# Nanobody mutants against a TusA family sulfurtransferase

The target is a bacterial sulfurtransferase TusA family protein: MTTSIAADKVLDCTGLLCPIPVIKTSKAIKEIEVGQVLKMIATDPGAPADMEAWAKQTGNELLASEKENGTFVFFIRRTQ

The starting nanobody, numbered sequentially along its chain rather than by an antibody scheme: QVQLQESGGGLVQAGGSLRLSCAASERNLNYYMIGWFRQAPGREREFLAQIYWGNGATYYAESVKDRTTISRDNAKNTVYLEMNNLNADDTGIYFCAAFNVFFGYDEDDFDYWGQGTQVTVSS

In silico complex, binder last:
Amino acid sequence: MTTSIAADKVLDCTGLLCPIPVIKTSKAIKEIEVGQVLKMIATDPGAPADMEAWAKQTGNELLASEKENGTFVFFIRRTQ
Amino acid sequence: QVQLQESGGGLVQAGGSLRLSCAASERNLNYYMIGWFRQAPGREREFLAQIYWGNGATYYAESVKDRTTISRDNAKNTVYLEMNNLNADDTGIYFCAAFNVFFGYDEDDFDYWGQGTQVTVSS
């Protein structure tokens, strides 16, 4: 079931292990405008905790954090 | 803000080994990449190795991979560099560096640097 949140950019980090998804998220968020939404997809079991910490430390907004059939999907709004 | 202090440099015999330490002031290094670089006079700074503190994953420059080990001691907030079979080309200033992966733009974008420790290899 796809979420109702629209994304302006999709970043596929499936198969990548910590810290690579977080590093790639930090790069990708700067490629969208403030207010836009990044969808990031990961399979690393540590991704939910990493993304919560990342959003808190960077000030970006974690709009949704979902688990779907072994895959984690994150929607992040760029705030700065 | 991370402060880094290198130690363990000095004069080393060719064919010998170096063992350097990098002590970090930050209590929570979980999301830090910590690496070692070196610079010989008149040359560009050269990446040697890095370790991700959170899971201990290591990455090495191909040129030194076969004789170099990076490791960490969680209790001491310290990263170590060991390099064996030294030669004159290993002479230089060795730097410890770190970046928080949350704010890293590129893998090579280290934000925090130590003052460096001199290693001189004699024949």
């Amino acid at each position: 079931m796809t979420t109702s949140i629209a994304a302006d950019k999709v970043l596929d980090c499936t198969g990548l292990l910590c810290p690579i998804p977080v590093i790639k998220t930090s790069k990708a968020i700067k490629e969208i405008e403030v207010g836009q939404v990044l969808k990031m997809i990961a399979t690393d079991p540590g991704a939910p905790a990493d993304m919560e910490a990342w959003a808190k430390q960077t000030g970006n907004e974690l709009l949704a954090s979902e688990k779907e059939n072994g895959t984690f999907v994150f929607f992040i709004r760029r705030t700065q | 803000q991370v402060q880094l202090q290198e130690s363990g440099g000095g004069l080393v015999q060719a064919g010998g080994s170096l063992r350097l330490s990098c002590a970090a002031s930050e209590r929570n290094l979980n999301y830090y990449m910590i690496g070692w670089f070196r610079q010989a006079p008149g040359r560009e700074r050269e990446f040697l190795a890095q370790i991700y503190w959170g899971n201990g994953a290591t990455y090495y420059a191909e040129s030194v991979k076969d004789r170099t080990t990076i490791s960490r001691d969680n209790a001491k907030n310290t990263v170590y560099l060991e390099m064996n079979n030294l030669n004159a080309d290993d002479t230089g200033i060795y730097f410890c560096a770190a970046f928080n992966v949350f704010f890293g733009y590129d893998e090579d974008d280290f934000d925090y640097w130590g003052q460096g420790t001199q290693v001189t290899v004699s024949s």

Every structure and binding outcome described here is a computational prediction, not a measurement.

## 1. How does the nanobody fare with glutamate in place of its Tyr52?

It is predicted to bind far worse than the reference, meaning the best design so far, which here is the starting nanobody. Tyr52, in CDR2, rests against the target's loop residues Cys18 and Pro19, whereas the mutant cannot be placed reliably. A charged carboxylate is probably a poor partner for this nonpolar patch.

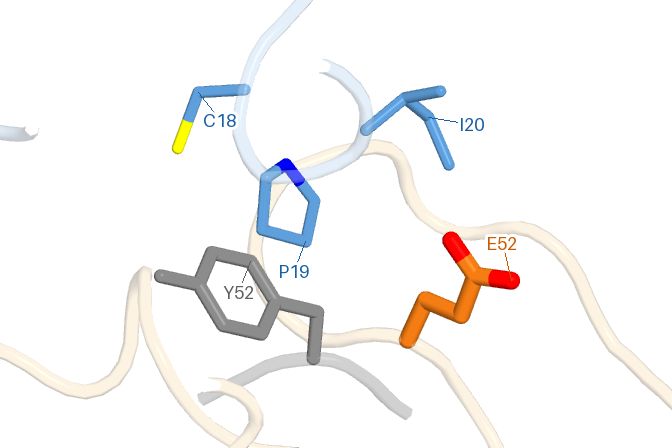
Glutamate in place of Tyr52 beside the target's Cys18, Pro19 and Ile20, with the old side chain gray, the new one orange and the target's residues blue. Only one of the repeated predictions is pictured each time, with dashes for its possible hydrogen bonds; the description keeps to bonds found in a majority of the models.

## 2. What does tyrosine in place of Phe102 do?

The mutant comes out behind in the prediction. Either ring at this CDR3 position lies against the target's helical residues Val22, Ala53, Trp54 and Gln57, and the backbone keeps its hydrogen bond to target Ser26. The nanobody's Tyr31, however, loses contact with Ala53. The added hydroxyl may be hard to accommodate in these largely nonpolar surroundings.

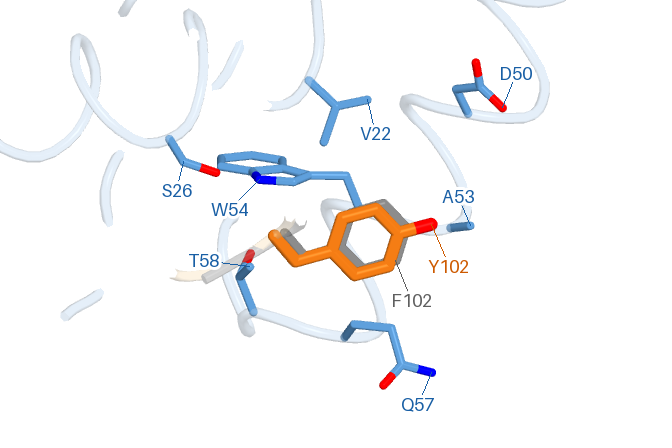
Tyrosine in place of Phe102, with target residues including Val22, Ala53, Trp54 and Gln57.

## 3. What happens with methionine in place of Tyr52?

The prediction is about level, and the reference stays. Methionine keeps the contact with target Pro19 but not Cys18, while the nanobody's Asn100 gains a hydrogen bond to target Gln57. Set beside the glutamate result, this suggests that nonpolar character matters more here than an aromatic ring.

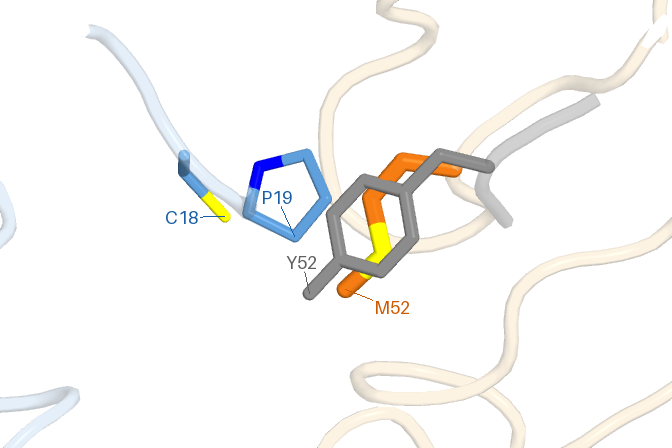
Methionine in place of Tyr52, next to the target's Cys18 and Pro19.

## 4. How does tyrosine in place of Phe102 fare together with asparagine in place of Asp106?

This pair is predicted to bind worse, and its position on the target is uncertain. In the reference, Asp106 of CDR3 forms a salt bridge with target Lys27, which neutral asparagine cannot do. Since Tyr102 is unfavorable alone, the cost of removing the charge is unclear.

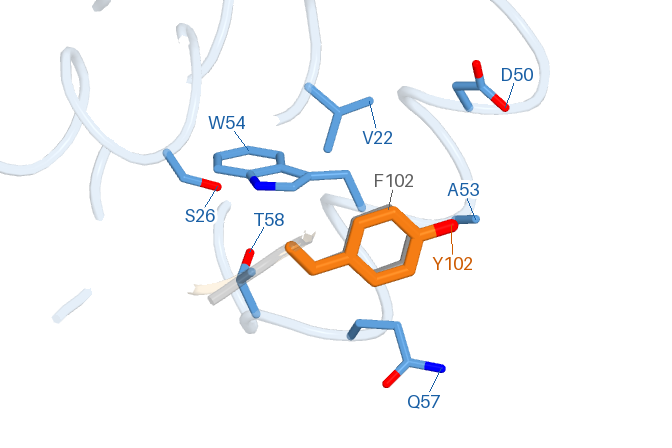
Tyrosine in place of Phe102, with target residues including Val22, Ser26, Ala53 and Trp54.

## 5. What comes of phenylalanine in place of Tyr52 and methionine in place of Ala57?

The mutant comes out ahead in the prediction and becomes the reference. Phe52 preserves tyrosine's contacts with target Cys18 and Pro19. Also in CDR2, Met57 grazes target Leu17, Cys18 and Pro19, where alanine had no lasting contact. More nonpolar cover over this loop may help, though neither replacement can be credited separately.

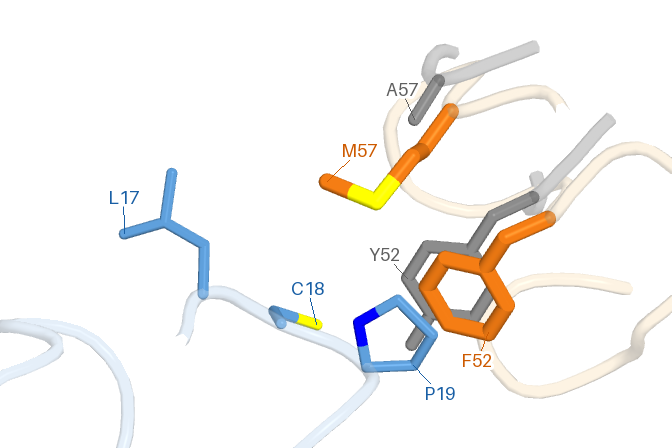
Phenylalanine in place of Tyr52 and methionine in place of Ala57, by the target's Leu17, Cys18 and Pro19.

## 6. What is the effect of tryptophan in place of Tyr59?

Predicted binding is better, so Trp59 is carried forward. The tyrosine, in CDR2, only brushes the target's Pro19 and Ile20, while tryptophan settles against both, plausibly because its larger ring system reaches more of their hydrocarbon surface. The backbone of the nanobody's Phe102 also gains a hydrogen bond to target Trp54.

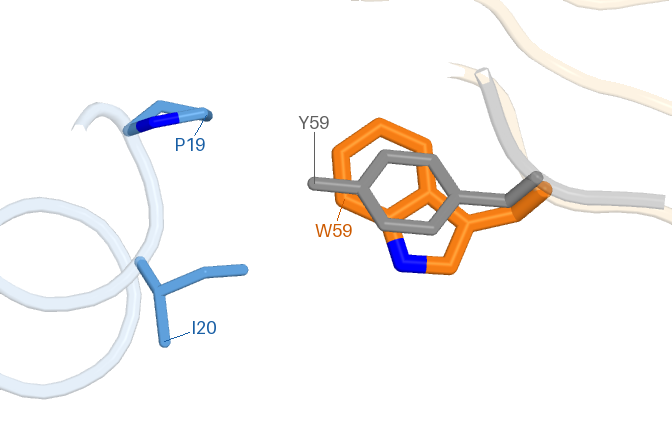
Tryptophan in place of Tyr59, with the target's Pro19 and Ile20.

## 7. How does isoleucine in place of Val101 compare?

It comes out ahead in the prediction and joins the reference. Valine at this CDR3 position touches target Ile23 and hydrogen-bonds through its backbone to target Ser26. Isoleucine does the same and also reaches Val22, while the nanobody's Met57 closes onto target Pro19. The extra carbon probably fills space along the helix while preserving valine's branching near the backbone.

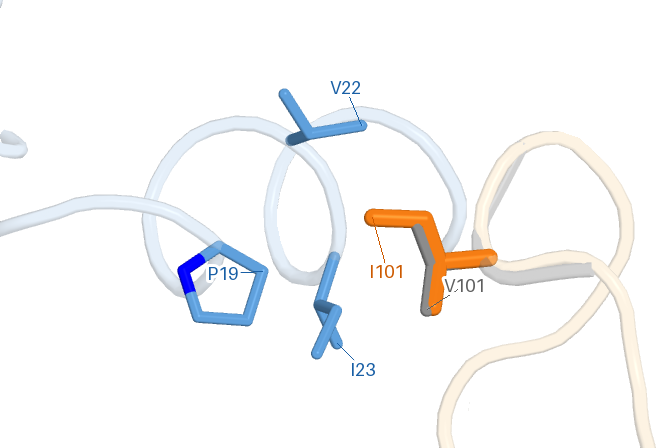
Isoleucine in place of Val101, facing the target's Pro19, Val22 and Ile23.

## 8. What follows from isoleucine in place of Tyr31 and glycine in place of Tyr105?

Together they are predicted to bind worse. Tyr31, in CDR1, hydrogen-bonds to target Asp50 and lies against Asp50 and Ala53; isoleucine makes no lasting contact. Tyr105, in CDR3, leans on target Lys27, whereas glycine merely skims Lys30.

The nanobody's Trp59 and Phe99 pick up target Ile20 and Ile23 respectively, but its Met57 leaves Pro19. The loss of either tyrosine, or both, could explain the setback.

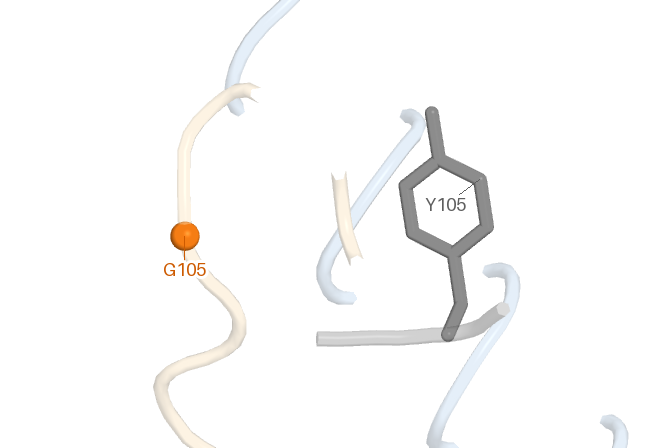
Glycine in place of Tyr105, with the old binder laid onto the new pose and no target residue close enough to draw.

## 9. What about serine in place of Phe102 with tryptophan in place of Tyr105?

The mutant falls far behind in the prediction, with no dependable binding arrangement. Small, polar serine could hardly fill the space that Phe102 occupies among the target's Val22, Ala53, Trp54 and Gln57. That is a likely cause, but tryptophan's fit by target Lys27 is not tested separately.

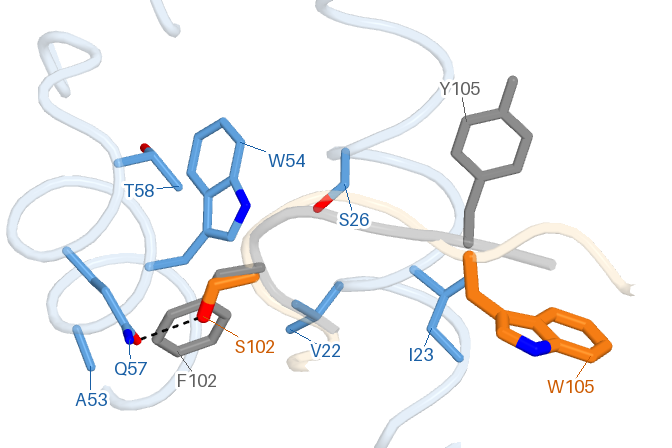
Serine in place of Phe102 and tryptophan in place of Tyr105, with target residues including Val22, Ile23, Ala53 and Trp54.

## 10. What does glutamate in place of Phe102 do?

Far worse binding is predicted, and the model finds no convincing placement. This single replacement isolates the importance of position 102. It removes the ring from beside target Val22 and Trp54 and substitutes a charge that is probably costly to bury.

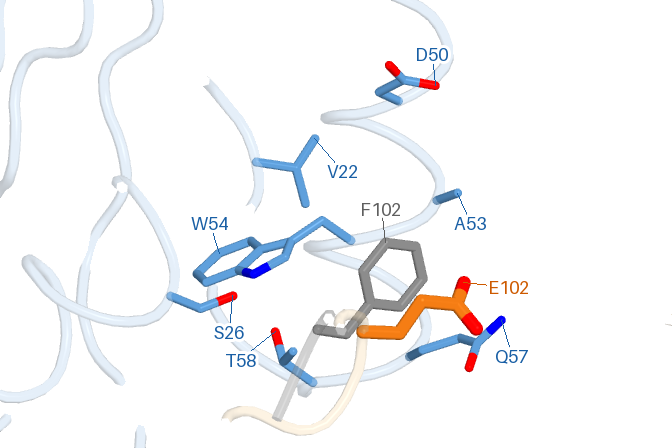
Glutamate in place of Phe102, laid onto the earlier design's pose, with target residues including Val22, Asp50, Ala53 and Trp54.

## 11. How does tyrosine in place of Phe110 fare?

The prediction is essentially unchanged, and the reference keeps Phe110. Neither residue at this CDR3 position stays in contact with the target, so the hydroxyl presumably has little to gain or disturb at the interface.

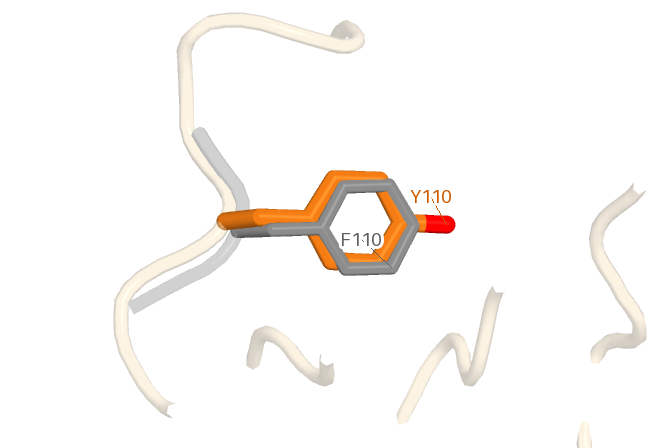
Tyrosine in place of Phe110, with no target residue close enough to draw.

## 12. What happens with leucine in place of Ile101?

This mutant is predicted to bind far worse. Leucine retains the contact with target Ile23 and the backbone hydrogen bond to Ser26, but touches Pro19 instead of Val22. The nanobody's Met57 loses its own contact with Pro19. The two isomers are similarly hydrophobic, so shape is the likely issue: leucine branches farther from the backbone than isoleucine or valine.

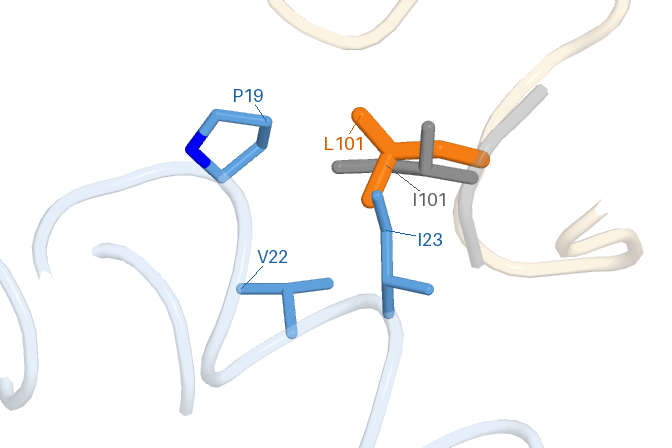
Leucine in place of Ile101, with the target's Pro19, Val22 and Ile23.

## 13. What is the effect of asparagine in place of Tyr31?

The prediction puts it far behind the reference. Tyrosine's hydrogen bond to target Asp50 disappears, along with its contacts with Asp50 and Ala53. Asparagine can donate hydrogen bonds but, like isoleucine earlier, makes no persistent contact, which suggests that tyrosine's reach matters. The nanobody's Trp59 gains target Ile20, while its Met57 loses Pro19.

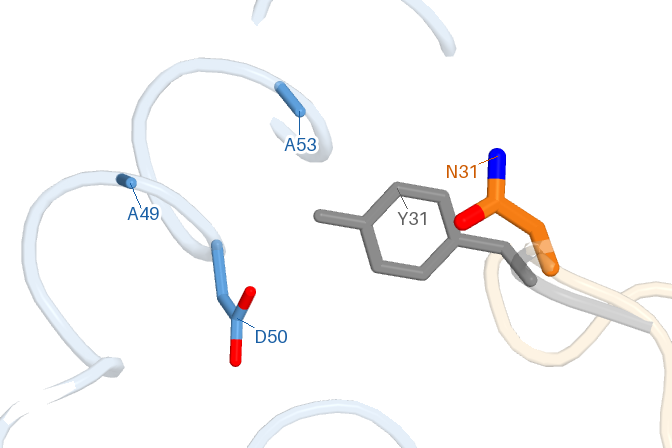
Asparagine in place of Tyr31, near the target's Ala49, Asp50 and Ala53.

## 14. How do proline in place of Phe102 and arginine in place of Tyr105 fare?

They come out far behind in the prediction, and no trustworthy complex emerges. Proline lacks phenylalanine's broad face and constrains a backbone that hydrogen-bonds to target Ser26 in the reference. Arginine would bring positive charge near target Lys27 and Lys30. Either could be responsible.

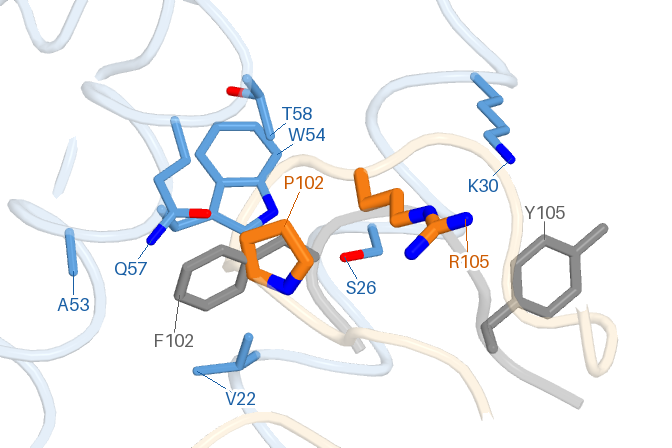
Proline in place of Phe102 and arginine in place of Tyr105, laid onto the earlier design's pose, with target residues including Val22, Ser26, Lys30 and Trp54.

## 15. What comes of phenylalanine in place of Asn55?

Predicted binding is far worse. Asn55, in CDR2, hydrogen-bonds to the backbone of target Cys18. Phenylalanine's side chain cannot form that bond and only grazes the cysteine. Although nearby nanobody positions favor nonpolar groups, this one appears to need a specific polar partner for the loop's backbone.

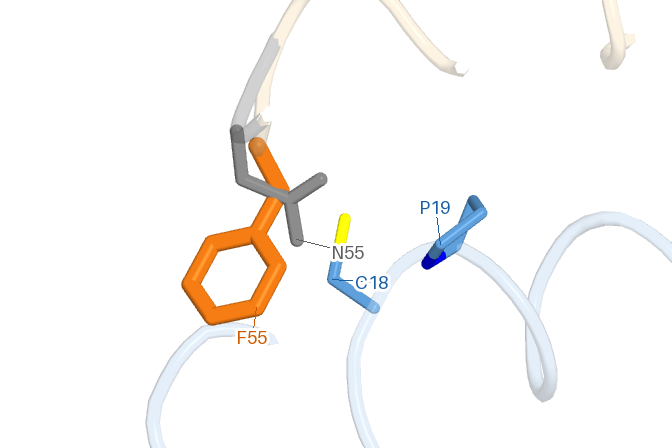
Phenylalanine in place of Asn55, beside the target's Cys18 and Pro19.

## 16. How does phenylalanine in place of Met57 compare?

It comes out behind in the prediction. Methionine lies against target Pro19, whereas the ring meets Leu17 instead, and the nanobody's Tyr105 adds a contact with target Ile23. A flexible chain may follow the loop around Pro19 better than a rigid ring can.

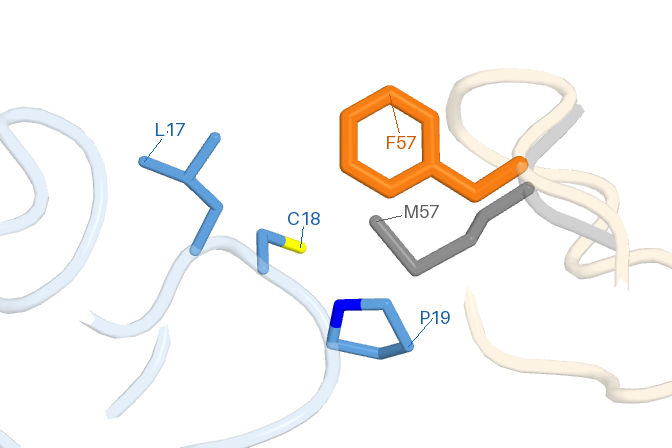
Phenylalanine in place of Met57, with the target's Leu17, Cys18 and Pro19.

## 17. What follows from aspartate in place of Asn55 and alanine in place of Phe103?

The pair is predicted to bind far worse. Aspartate lacks asparagine's side-chain hydrogen donor, and the bond to target Cys18 gives way to a glancing contact. Phe103, in CDR3, covers target Gln57 and Thr58 and hydrogen-bonds through its backbone to Lys30; alanine just brushes Ser26.

The nanobody's Tyr31 also loses target Asp50, its Met57 shifts from Pro19 to Leu17, and its Trp59 and Phe99 gain Ile20 and Ile23 respectively. With changes this widespread, the blame cannot be divided between the replacements.

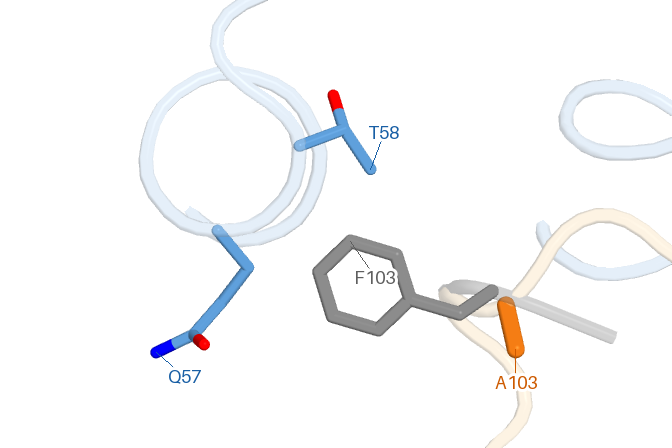
Alanine in place of Phe103, with the target's Gln57 and Thr58.

## 18. What does histidine in place of Tyr105 do?

The mutant lands far behind in the prediction. Tyrosine rests along target Lys27, while histidine only skims Lys27 and Lys30. Its smaller, more polar ring probably covers lysine's hydrocarbon stem less well.

Elsewhere, the nanobody's Ile101 gains target Pro19, but its Met57 loses that residue, its Tyr31 no longer lies against Asp50, and its Phe103 loses the backbone bond to Lys30.

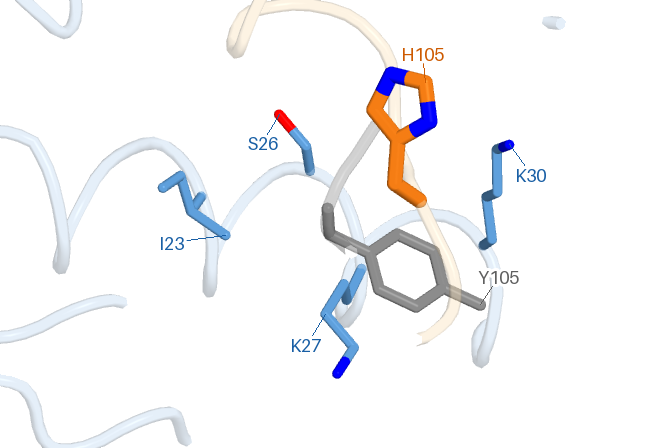
Histidine in place of Tyr105, with the target's Ile23, Ser26, Lys27 and Lys30.

## What does this target want from a binder?

The best design overall is mutant 7, which carries Phe52, Met57, Trp59 and Ile101. Its interface is modelled with confidence, and it is predicted to bind far better than the starting nanobody.

Its sequence is: QVQLQESGGGLVQAGGSLRLSCAASERNLNYYMIGWFRQAPGREREFLAQIFWGNGMTWYAESVKDRTTISRDNAKNTVYLEMNNLNADDTGIYFCAAFNIFFGYDEDDFDYWGQGTQVTVSS

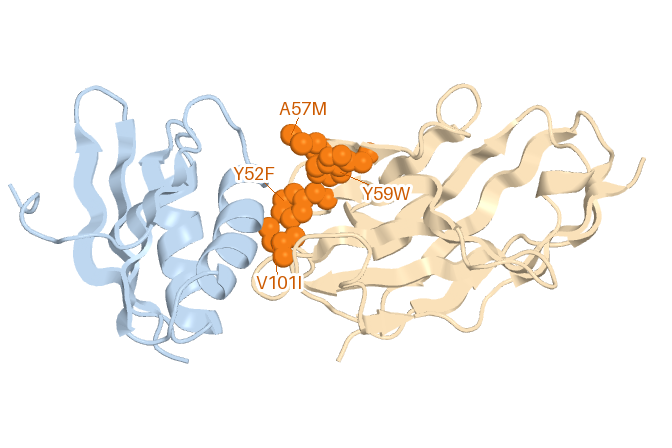
The final complex, with the target pale blue, the nanobody pale orange and the side chains that differ from the start as orange spheres.

Against the target's helices, the predictions favor closely fitted nonpolar side chains in CDR3: Phe102 among target Val22, Ala53, Trp54 and Gln57, and Ile101 against Val22 and Ile23. Both also hydrogen-bond through their backbones to target Ser26. Phe103 covers target Gln57 and Thr58, although its contribution is never isolated.

Around the target's Cys18 and Pro19, they favor nonpolar cover from the nanobody's Phe52, Met57 and Trp59, with Asn55 bonding to the loop's backbone. They also favor tyrosine at position 31, for target Asp50 and Ala53, and at position 105, for target Lys27.

They argue against negative charge at nanobody positions 52 and 102, phenylalanine at 55 or 57, and smaller side chains at 31 or 105. Even close relatives, such as tyrosine at 102 or leucine at 101, are predicted to weaken binding.